The target is an ANTAR domain-containing protein.

Target sequence: MDDRVTELGNLRSDNTHLHETMRSGAVVDHAIAVVVALGQLAPEQAEHILQELARHTGIKLRHVAQLLIEWTRTGRLCADLRTELDRQLAGHTKSPQVGV

Starting minibinder sequence: SIQERRVRHVLRLIERLPRRDRKEEIVSLMDQLEAALALIENRRLRRELIYETGQALRKAMQAEAAAERARALNN

This is the structural model for those sequences.
Amino acid sequence: MDDRVTELGNLRSDNTHLHETMRSGAVVDHAIAVVVALGQLAPEQAEHILQELARHTGIKLRHVAQLLIEWTRTGRLCADLRTELDRQLAGHTKSPQVGV
Amino acid sequence: SIQERRVRHVLRLIERLPRRDRKEEIVSLMDQLEAALALIENRRLRRELIYETGQALRKAMQAEAAAERARALNN
């Protein structure tokens, strides 16, 4: 009985880890697609932007991805993250303001 | 593969979204896409599908913006 409880706990832990790894990677992929849509970027550029967002804000990459996905759902994104996202997108296009 | 076909099916649905209720439909379709992507281990295939997803999403956003401009002109 005790071994059965321990074995069940191990199986659940392994399943949870596998699901979190696959889900975490898919969540980041989802956010990459969002950034591709926003900036008309290659996936590698979009992934780089997400990494820079995480580095600049101190927010973990997966959490940044979740926040961007939530933005597509609610229209809300915190000002710090929105400002940095806009800065990163502008940096990749290198489009100077003409006539402004 | 079956999972690749599932992702491409969702992409077609995103491209054909009606103008009404687009946000809720996009949320549902992107959740389905995320779940299908989680089952694809081939990194090259995932990267290709991510790019196609971004392009489909951009087209849907552009169509929505065009519709909003048309409504503003007709009002």
């Amino acid at each position: 009985m005790d071994d059965r409880v321990t074995e069940l706990g191990n199986l659940r832990s392994d399943n949870t880890h596998l699901h979190e790894t696959m889900r975490s990677g898919a969540v980041v992929d989802h956010a990459i697609a969002v950034v591709v849509a926003l900036g008309q970027l290659a996936p590698e550029q979009a992934e780089h932007i997400l990494q820079e967002l995480a580095r600049h804000t101190g927010i973990k990459l997966r959490h940044v991805a979740q926040l961007l996905i939530e933005w597509t759902r609610t229209g809300r994104l915190c000002a710090d993250l929105r400002t940095e996202l806009d800065r990163q997108l502008a940096g990749h296009t290198k489009s100077p303001q003409v006539g402004v | 593969s079956i999972q690749e076909r599932r992702v491409r099916h969702v992409l077609r649905l995103i491209e054909r979204l009606p103008r009404r209720d687009r946000k809720e439909e996009i949320v549902s379709l992107m959740d389905q896409l995320e779940a299908a992507l989680a089952l694809i281990e081939n990194r090259r295939l995932r990267r290709e599908l991510i790019y196609e997803t971004g392009q489909a999403l951009r087209k849907a956003m552009q169509a929505e913006a065009a519709a909003e401009r048309a409504r503003a002109l007709n009002n």

The structures here are computed rather than measured, so every effect on binding is a prediction.

## Round 1: Pro18Gly

Pro18, in the binder's first helix, has no stable contact with the target. With glycine in its place, predicted affinity increases, and the replacement is kept.

Gly18 makes no stable contact either, so the interface doesn't explain the gain. Trading rigid proline for flexible glycine may let the binder's helices settle differently.

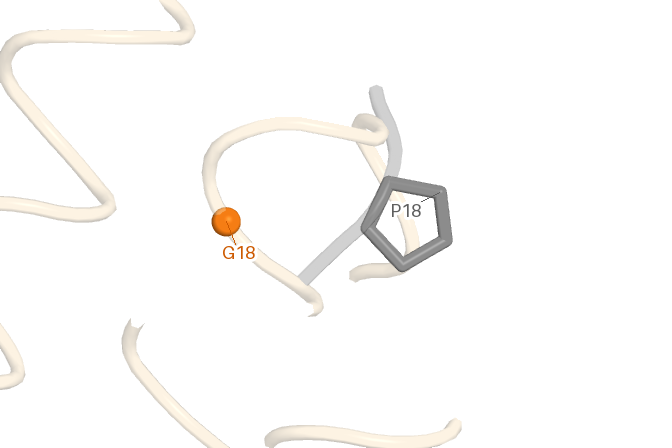
Pro18Gly with the old binder overlaid on the new pose, old in gray and new in orange; target residues, blue in close-ups, are too distant to appear. The close-ups each come from a single predicted structure, whose polar contacts are dashed; the text follows the consensus of the predictions, so the two can differ.

## Round 2: Tyr51Asp

Tyr51, on the binder's third helix, rests against the target's Val36 and Pro43. Swapping it for aspartate leaves predicted affinity about the same, and the best design so far keeps its tyrosine.

Asp51 still touches Pro43 but no longer reaches Val36. A large aromatic ring seems to be dispensable here.

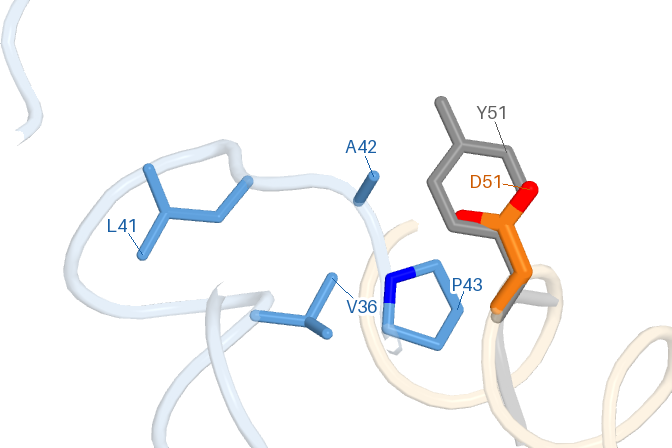
Tyr51Asp beside the target's Val36, Leu41, Ala42 and Pro43.

## Round 3: Val27Asn

On the binder's second helix, Val27 lies against the target's Arg73. The asparagine version is more likely to bind, by the model, and becomes the best design so far.

Asn27 stays against Arg73 and adds a backbone hydrogen bond with it. Elsewhere, binder Leu57 gains contact with target Ala33, and binder Met61 with target Ala37. Binder Glu34 loses its packing against target His30, and binder Arg58 its bond to the backbone of target Leu38. A polar residue plausibly suits the charged Arg73 better, though these wider shifts may also matter.

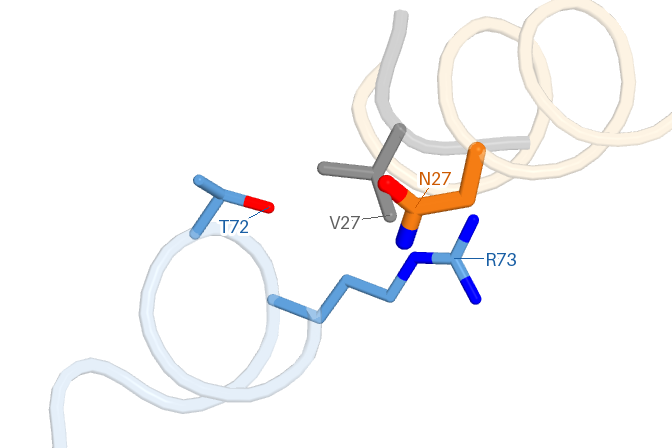
Val27Asn next to the target's Thr72 and Arg73.

## Round 4: Arg58Leu

Arg58, on the binder's third helix, lies against the target's Ala37 and Gln40, hydrogen bonding to Gln40 and the Ala37 backbone. With leucine there, predicted affinity decreases sharply, so arginine stays.

Leu58 touches the same residues, but its hydrocarbon side chain cannot form hydrogen bonds. The binder also loses Asn27's bond to Arg73 and Met61's contact with Ala37. This end of the target helix appears to need a hydrogen bond donor.

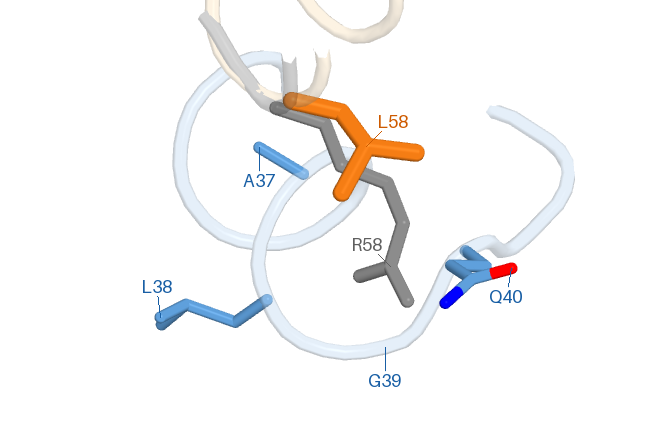
Arg58Leu with the target's Ala37, Leu38, Gly39 and Gln40.

## Round 5: Arg46Ala

Earlier in the binder's third helix, Arg46 forms a salt bridge with the target's Asp29. Cutting it back to alanine gives a far poorer predicted binder, and the replacement is dropped.

The model can no longer place the binder with confidence, so there are no new contacts to interpret. Alanine has neither the charge nor the reach to pair with Asp29, which suggests that the salt bridge anchors the complex.

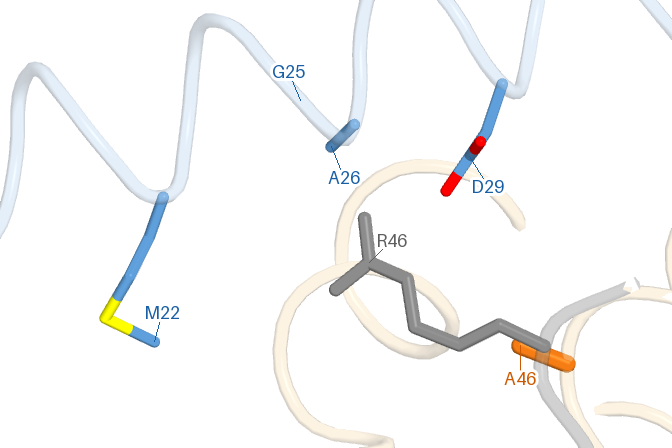
Arg46Ala with the target's Met22, Gly25, Ala26 and Asp29.

## Round 6: Asp31Thr + Glu34Asp

Both positions are on the binder's second helix. Asp31 forms a salt bridge with target Arg73, while Glu34 lies against target Ala26 and Val27 and hydrogen bonds to His30. The variant is much less likely to bind, by the model, and is set aside.

Thr31 has no lasting target contact. The shorter Asp34 touches and bonds to His30 but leaves Ala26 and Val27. The binder's Asn27 hydrogen bond and Met61 contact also disappear. Lost charge pairing and reduced reach could each contribute, and this round cannot separate them.

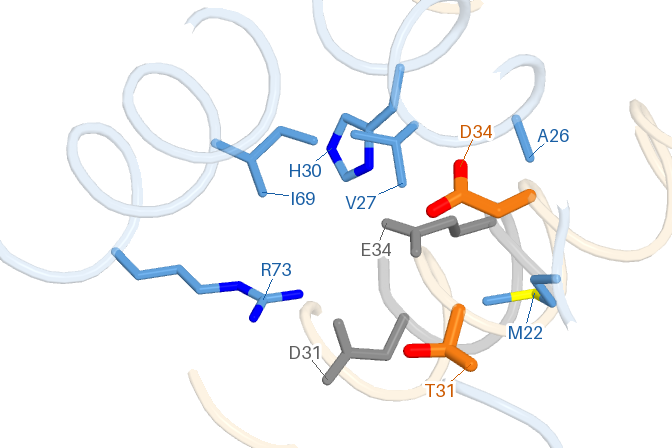
Asp31Thr + Glu34Asp among target residues including Ala26, Val27, His30 and Arg73.

## Round 7: Asn27His + Ala38Asp

Binder Asn27 touches target Arg73 and shares a backbone hydrogen bond with it. Further along the second helix, Ala38 just grazes the target's Met22, Arg23 and Ala26. Predicted affinity decreases when both are replaced, and neither change is kept.

His27 touches Arg73 without the hydrogen bond, and Asp38 sits against Ala26. The cost could come from the missing bond, from fitting a larger, charged group into a tight space, or from both.

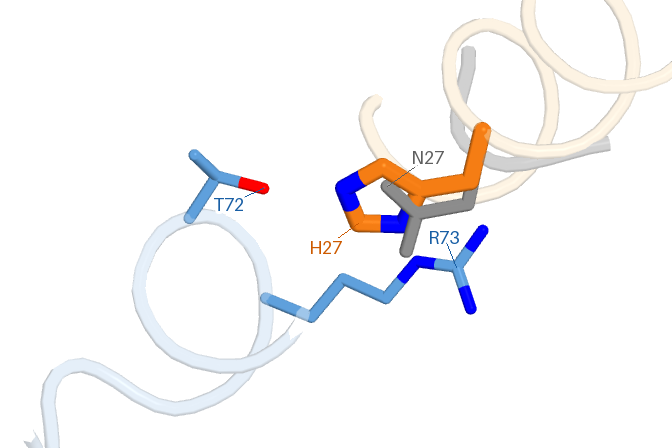
Asn27His beside the target's Thr72 and Arg73.

## Round 8: Arg58Gln

Polar glutamine now replaces binder Arg58, which hydrogen bonds to the target's Gln40 and Ala37 backbone. The result is a much poorer predicted binder than the best design so far, and it is discarded.

Like leucine, Gln58 touches Ala37 and Gln40 without bonding to them. Glutamine can donate hydrogen bonds, so polarity alone seems insufficient. The site probably needs arginine's length or its charged guanidinium tip, a good partner for the backbone carbonyls exposed where a helix ends.

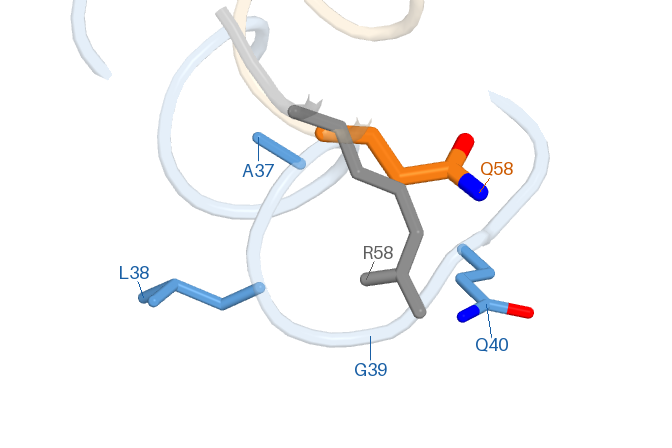
Arg58Gln near the target's Ala37, Leu38, Gly39 and Gln40.

## Round 9: Ile50Phe

Ile50, on the binder's third helix, nestles against the target's Asp29, Ile32 and Ala33. With phenylalanine, the design is far less likely to bind, by the model, and is not carried forward.

The binder adopts a different pose, in which Phe50 touches target Met22, Val27 and Gln66 and has a backbone hydrogen bond with Gln66. The ring is probably too bulky for the original site.

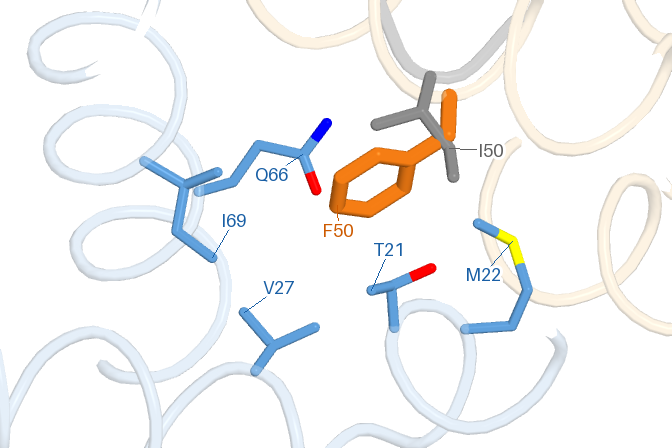
Ile50Phe with the old binder overlaid on the new pose, near the target's Thr21, Met22, Val27, Gln66 and Ile69.

## Round 10: Leu39Ala + Arg58Thr

Leu39, on the binder's second helix, only brushes target Met22, while binder Arg58 hydrogen bonds to target Ala37 and Gln40. Shortening both causes a large decrease in predicted affinity, and the best design so far stands.

No reliable pose emerges. Given the earlier replacements at position 58, losing arginine is the likelier cause, although Leu39Ala may contribute.

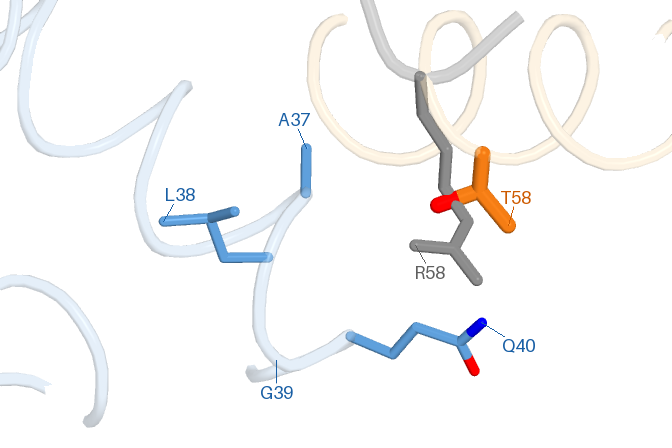
Arg58Thr with the target's Ala37, Leu38, Gly39 and Gln40.

## Round 11: Ala36Gly + Ile50Thr

Ala36, on the binder's second helix, has no consistent target contact, whereas binder Ile50 meets the target's Asp29, Ile32 and Ala33. Together, the replacements make a better predicted binder, and both are carried forward.

Gly36 remains out of steady contact, and Thr50 keeps isoleucine's neighbors. Threonine is similarly branched but smaller and more polar, which may suit a snug site bordered by Asp29. The contacts show no clear cause, however, and neither replacement can be credited alone.

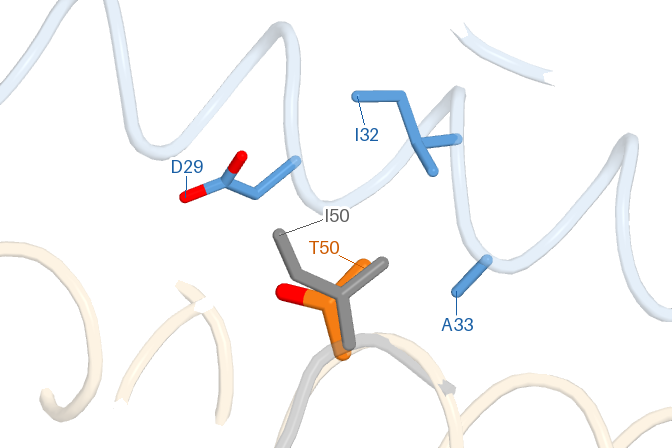
Ile50Thr against the target's Asp29, Ile32 and Ala33.

## Round 12: Thr53Ile

Thr53, on the binder's third helix, touches the target's Ala33. Isoleucine makes the design less likely to bind, by the model, so threonine stays.

Ile53 still touches Ala33, but binder Leu57 shifts from target Ala33 to Ala37, and binder Met61 loses Ala37. Isoleucine's extra bulk, on a side chain that branches close to the backbone, may nudge the helix out of its preferred fit.

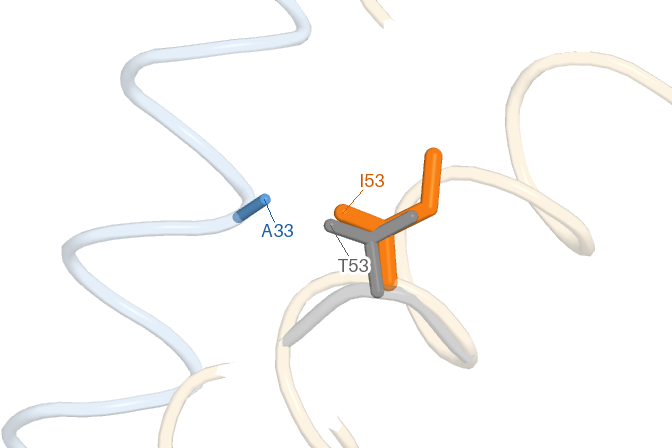
Thr53Ile beside the target's Ala33.

## Round 13: Leu11Glu + Asn74Ser

Leu11 is on the binder's first helix and Asn74 is near the end of its third, and neither has a stable target contact. Predicted affinity increases with this pair, and both join the best design so far.

The new residues also lack stable contacts, yet the interface adjusts. Binder Lys23 now touches target Arg73, and binder Arg58 regains its hydrogen bond to the backbone of target Leu38. Binder Leu57 moves from target Ala33 to Ala37, which binder Met61 no longer touches. The benefit is presumably indirect, and its source within the pair is unknown.

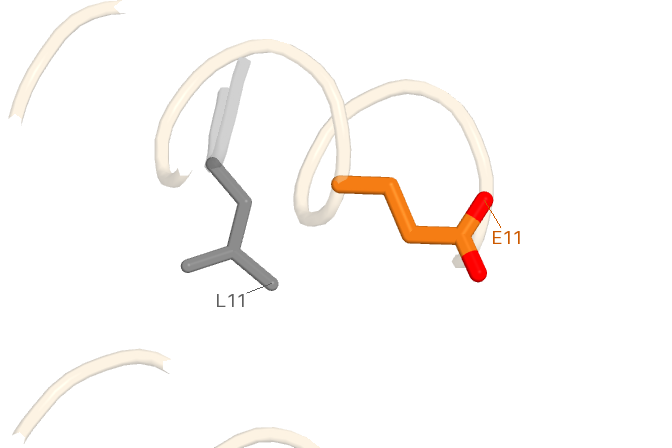
Leu11Glu with the old binder overlaid on the new pose and no target residue near enough to draw.

## Round 14: Thr53Leu

Leucine now takes the place of binder Thr53, which rests on target Ala33. Predicted affinity is essentially unchanged, and the replacement is not adopted.

Leu53 keeps the Ala33 contact, while binder Glu34 loses its packing against target His30. Leucine branches further from the backbone than isoleucine and may be easier to accommodate, though the two are tried in slightly different designs.

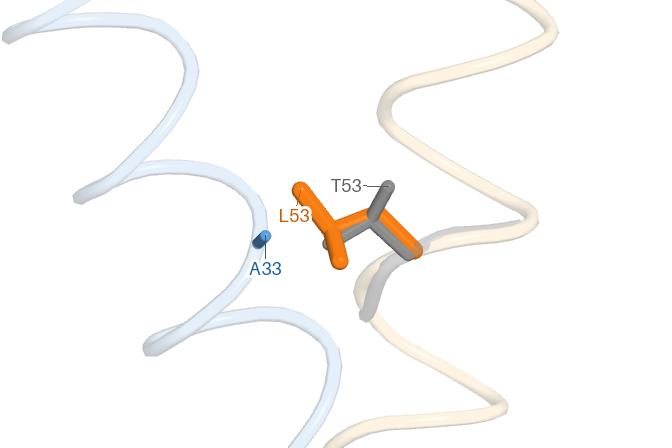
Thr53Leu next to the target's Ala33.

## Round 15: Ala38Val

Ala38, on the binder's second helix, makes only glancing contact with the target's Met22 and Ala26. Valine yields a far poorer predicted binder, so alanine remains.

Val38 presses more fully against both residues, and binder Lys23 loses contact with target Arg73. What looks like a gap to fill may instead be clearance that the helices need in order to sit close together.

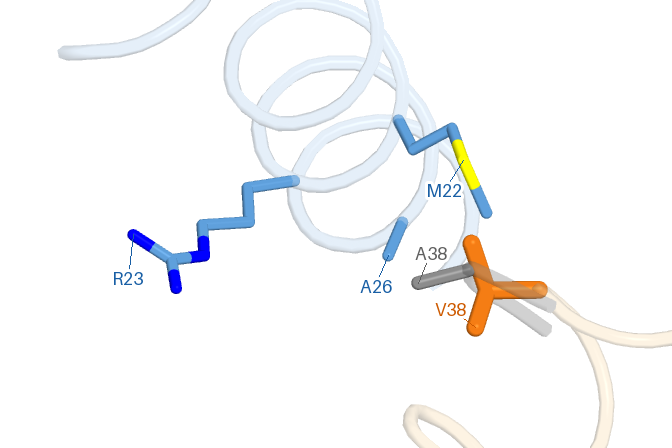
Ala38Val facing the target's Met22, Arg23 and Ala26.

## Round 16: Glu34Leu + Ala38Leu

Binder Glu34 lies along the target's Ala26, Val27 and His30 and hydrogen bonds to His30, while binder Ala38 skims target Met22 and Ala26. With leucine at both positions, predicted affinity decreases steeply, and the pair is rejected.

The model finds no dependable placement for the binder. Leucine cannot reproduce Glu34's hydrogen bond and probably crowds position 38, but the share of each is unresolved.

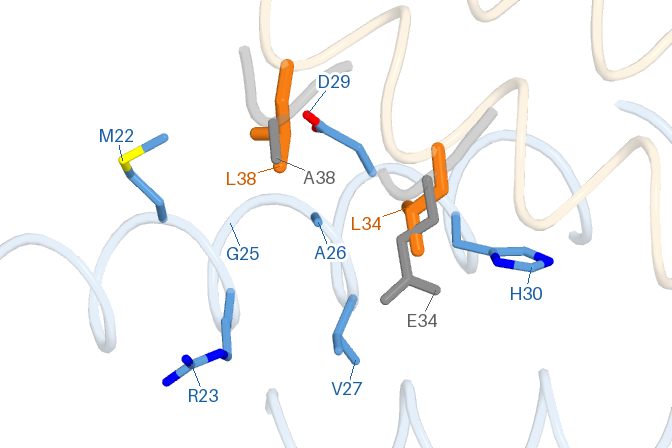
Glu34Leu + Ala38Leu among target residues including Met22, Ala26, Val27 and His30.

## What this target wants

The best design overall comes from round 13 and carries Leu11Glu + Pro18Gly + Val27Asn + Ala36Gly + Ile50Thr + Asn74Ser. It is a far better predicted binder than the starting design, with a confidently modeled interface.

Final sequence: SIQERRVRHVERLIERLGRRDRKEEINSLMDQLEAGLALIENRRLRRELTYETGQALRKAMQAEAAAERARALSN

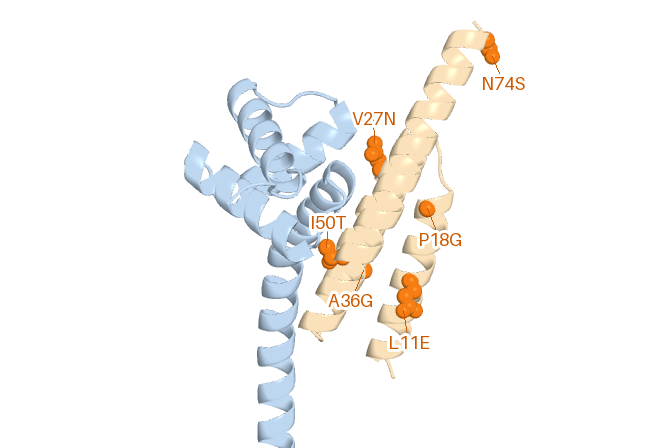
The final complex, with the target pale blue, the binder pale orange and side chains that differ from the start as orange spheres.

The predictions favor charged anchors on the binder's second and third helices. The clearest are Arg46, which pairs with target Asp29 and bonds to the Met22 backbone, and Arg58, which bonds to the backbone of target Ala37 and Leu38. Binder Asp31 and Glu34, facing target Arg73 and His30 respectively, also look worth keeping, though they are changed only in paired replacements. At binder position 27, asparagine is preferred to valine.

Where the binder meets the target's Ala26 and Ala33, the predictions favor compact side chains: alanine at 38 and threonine at 50 and 53, with leucine tolerated at 53. Binder Met30, Arg47, Tyr51 and Leu57 add further contact, although Tyr51 appears replaceable. Changes away from the interface can also raise predicted affinity. The moves to avoid, by the model, are shortening either anchoring arginine, enlarging position 38, and placing phenylalanine at 50 or isoleucine at 53.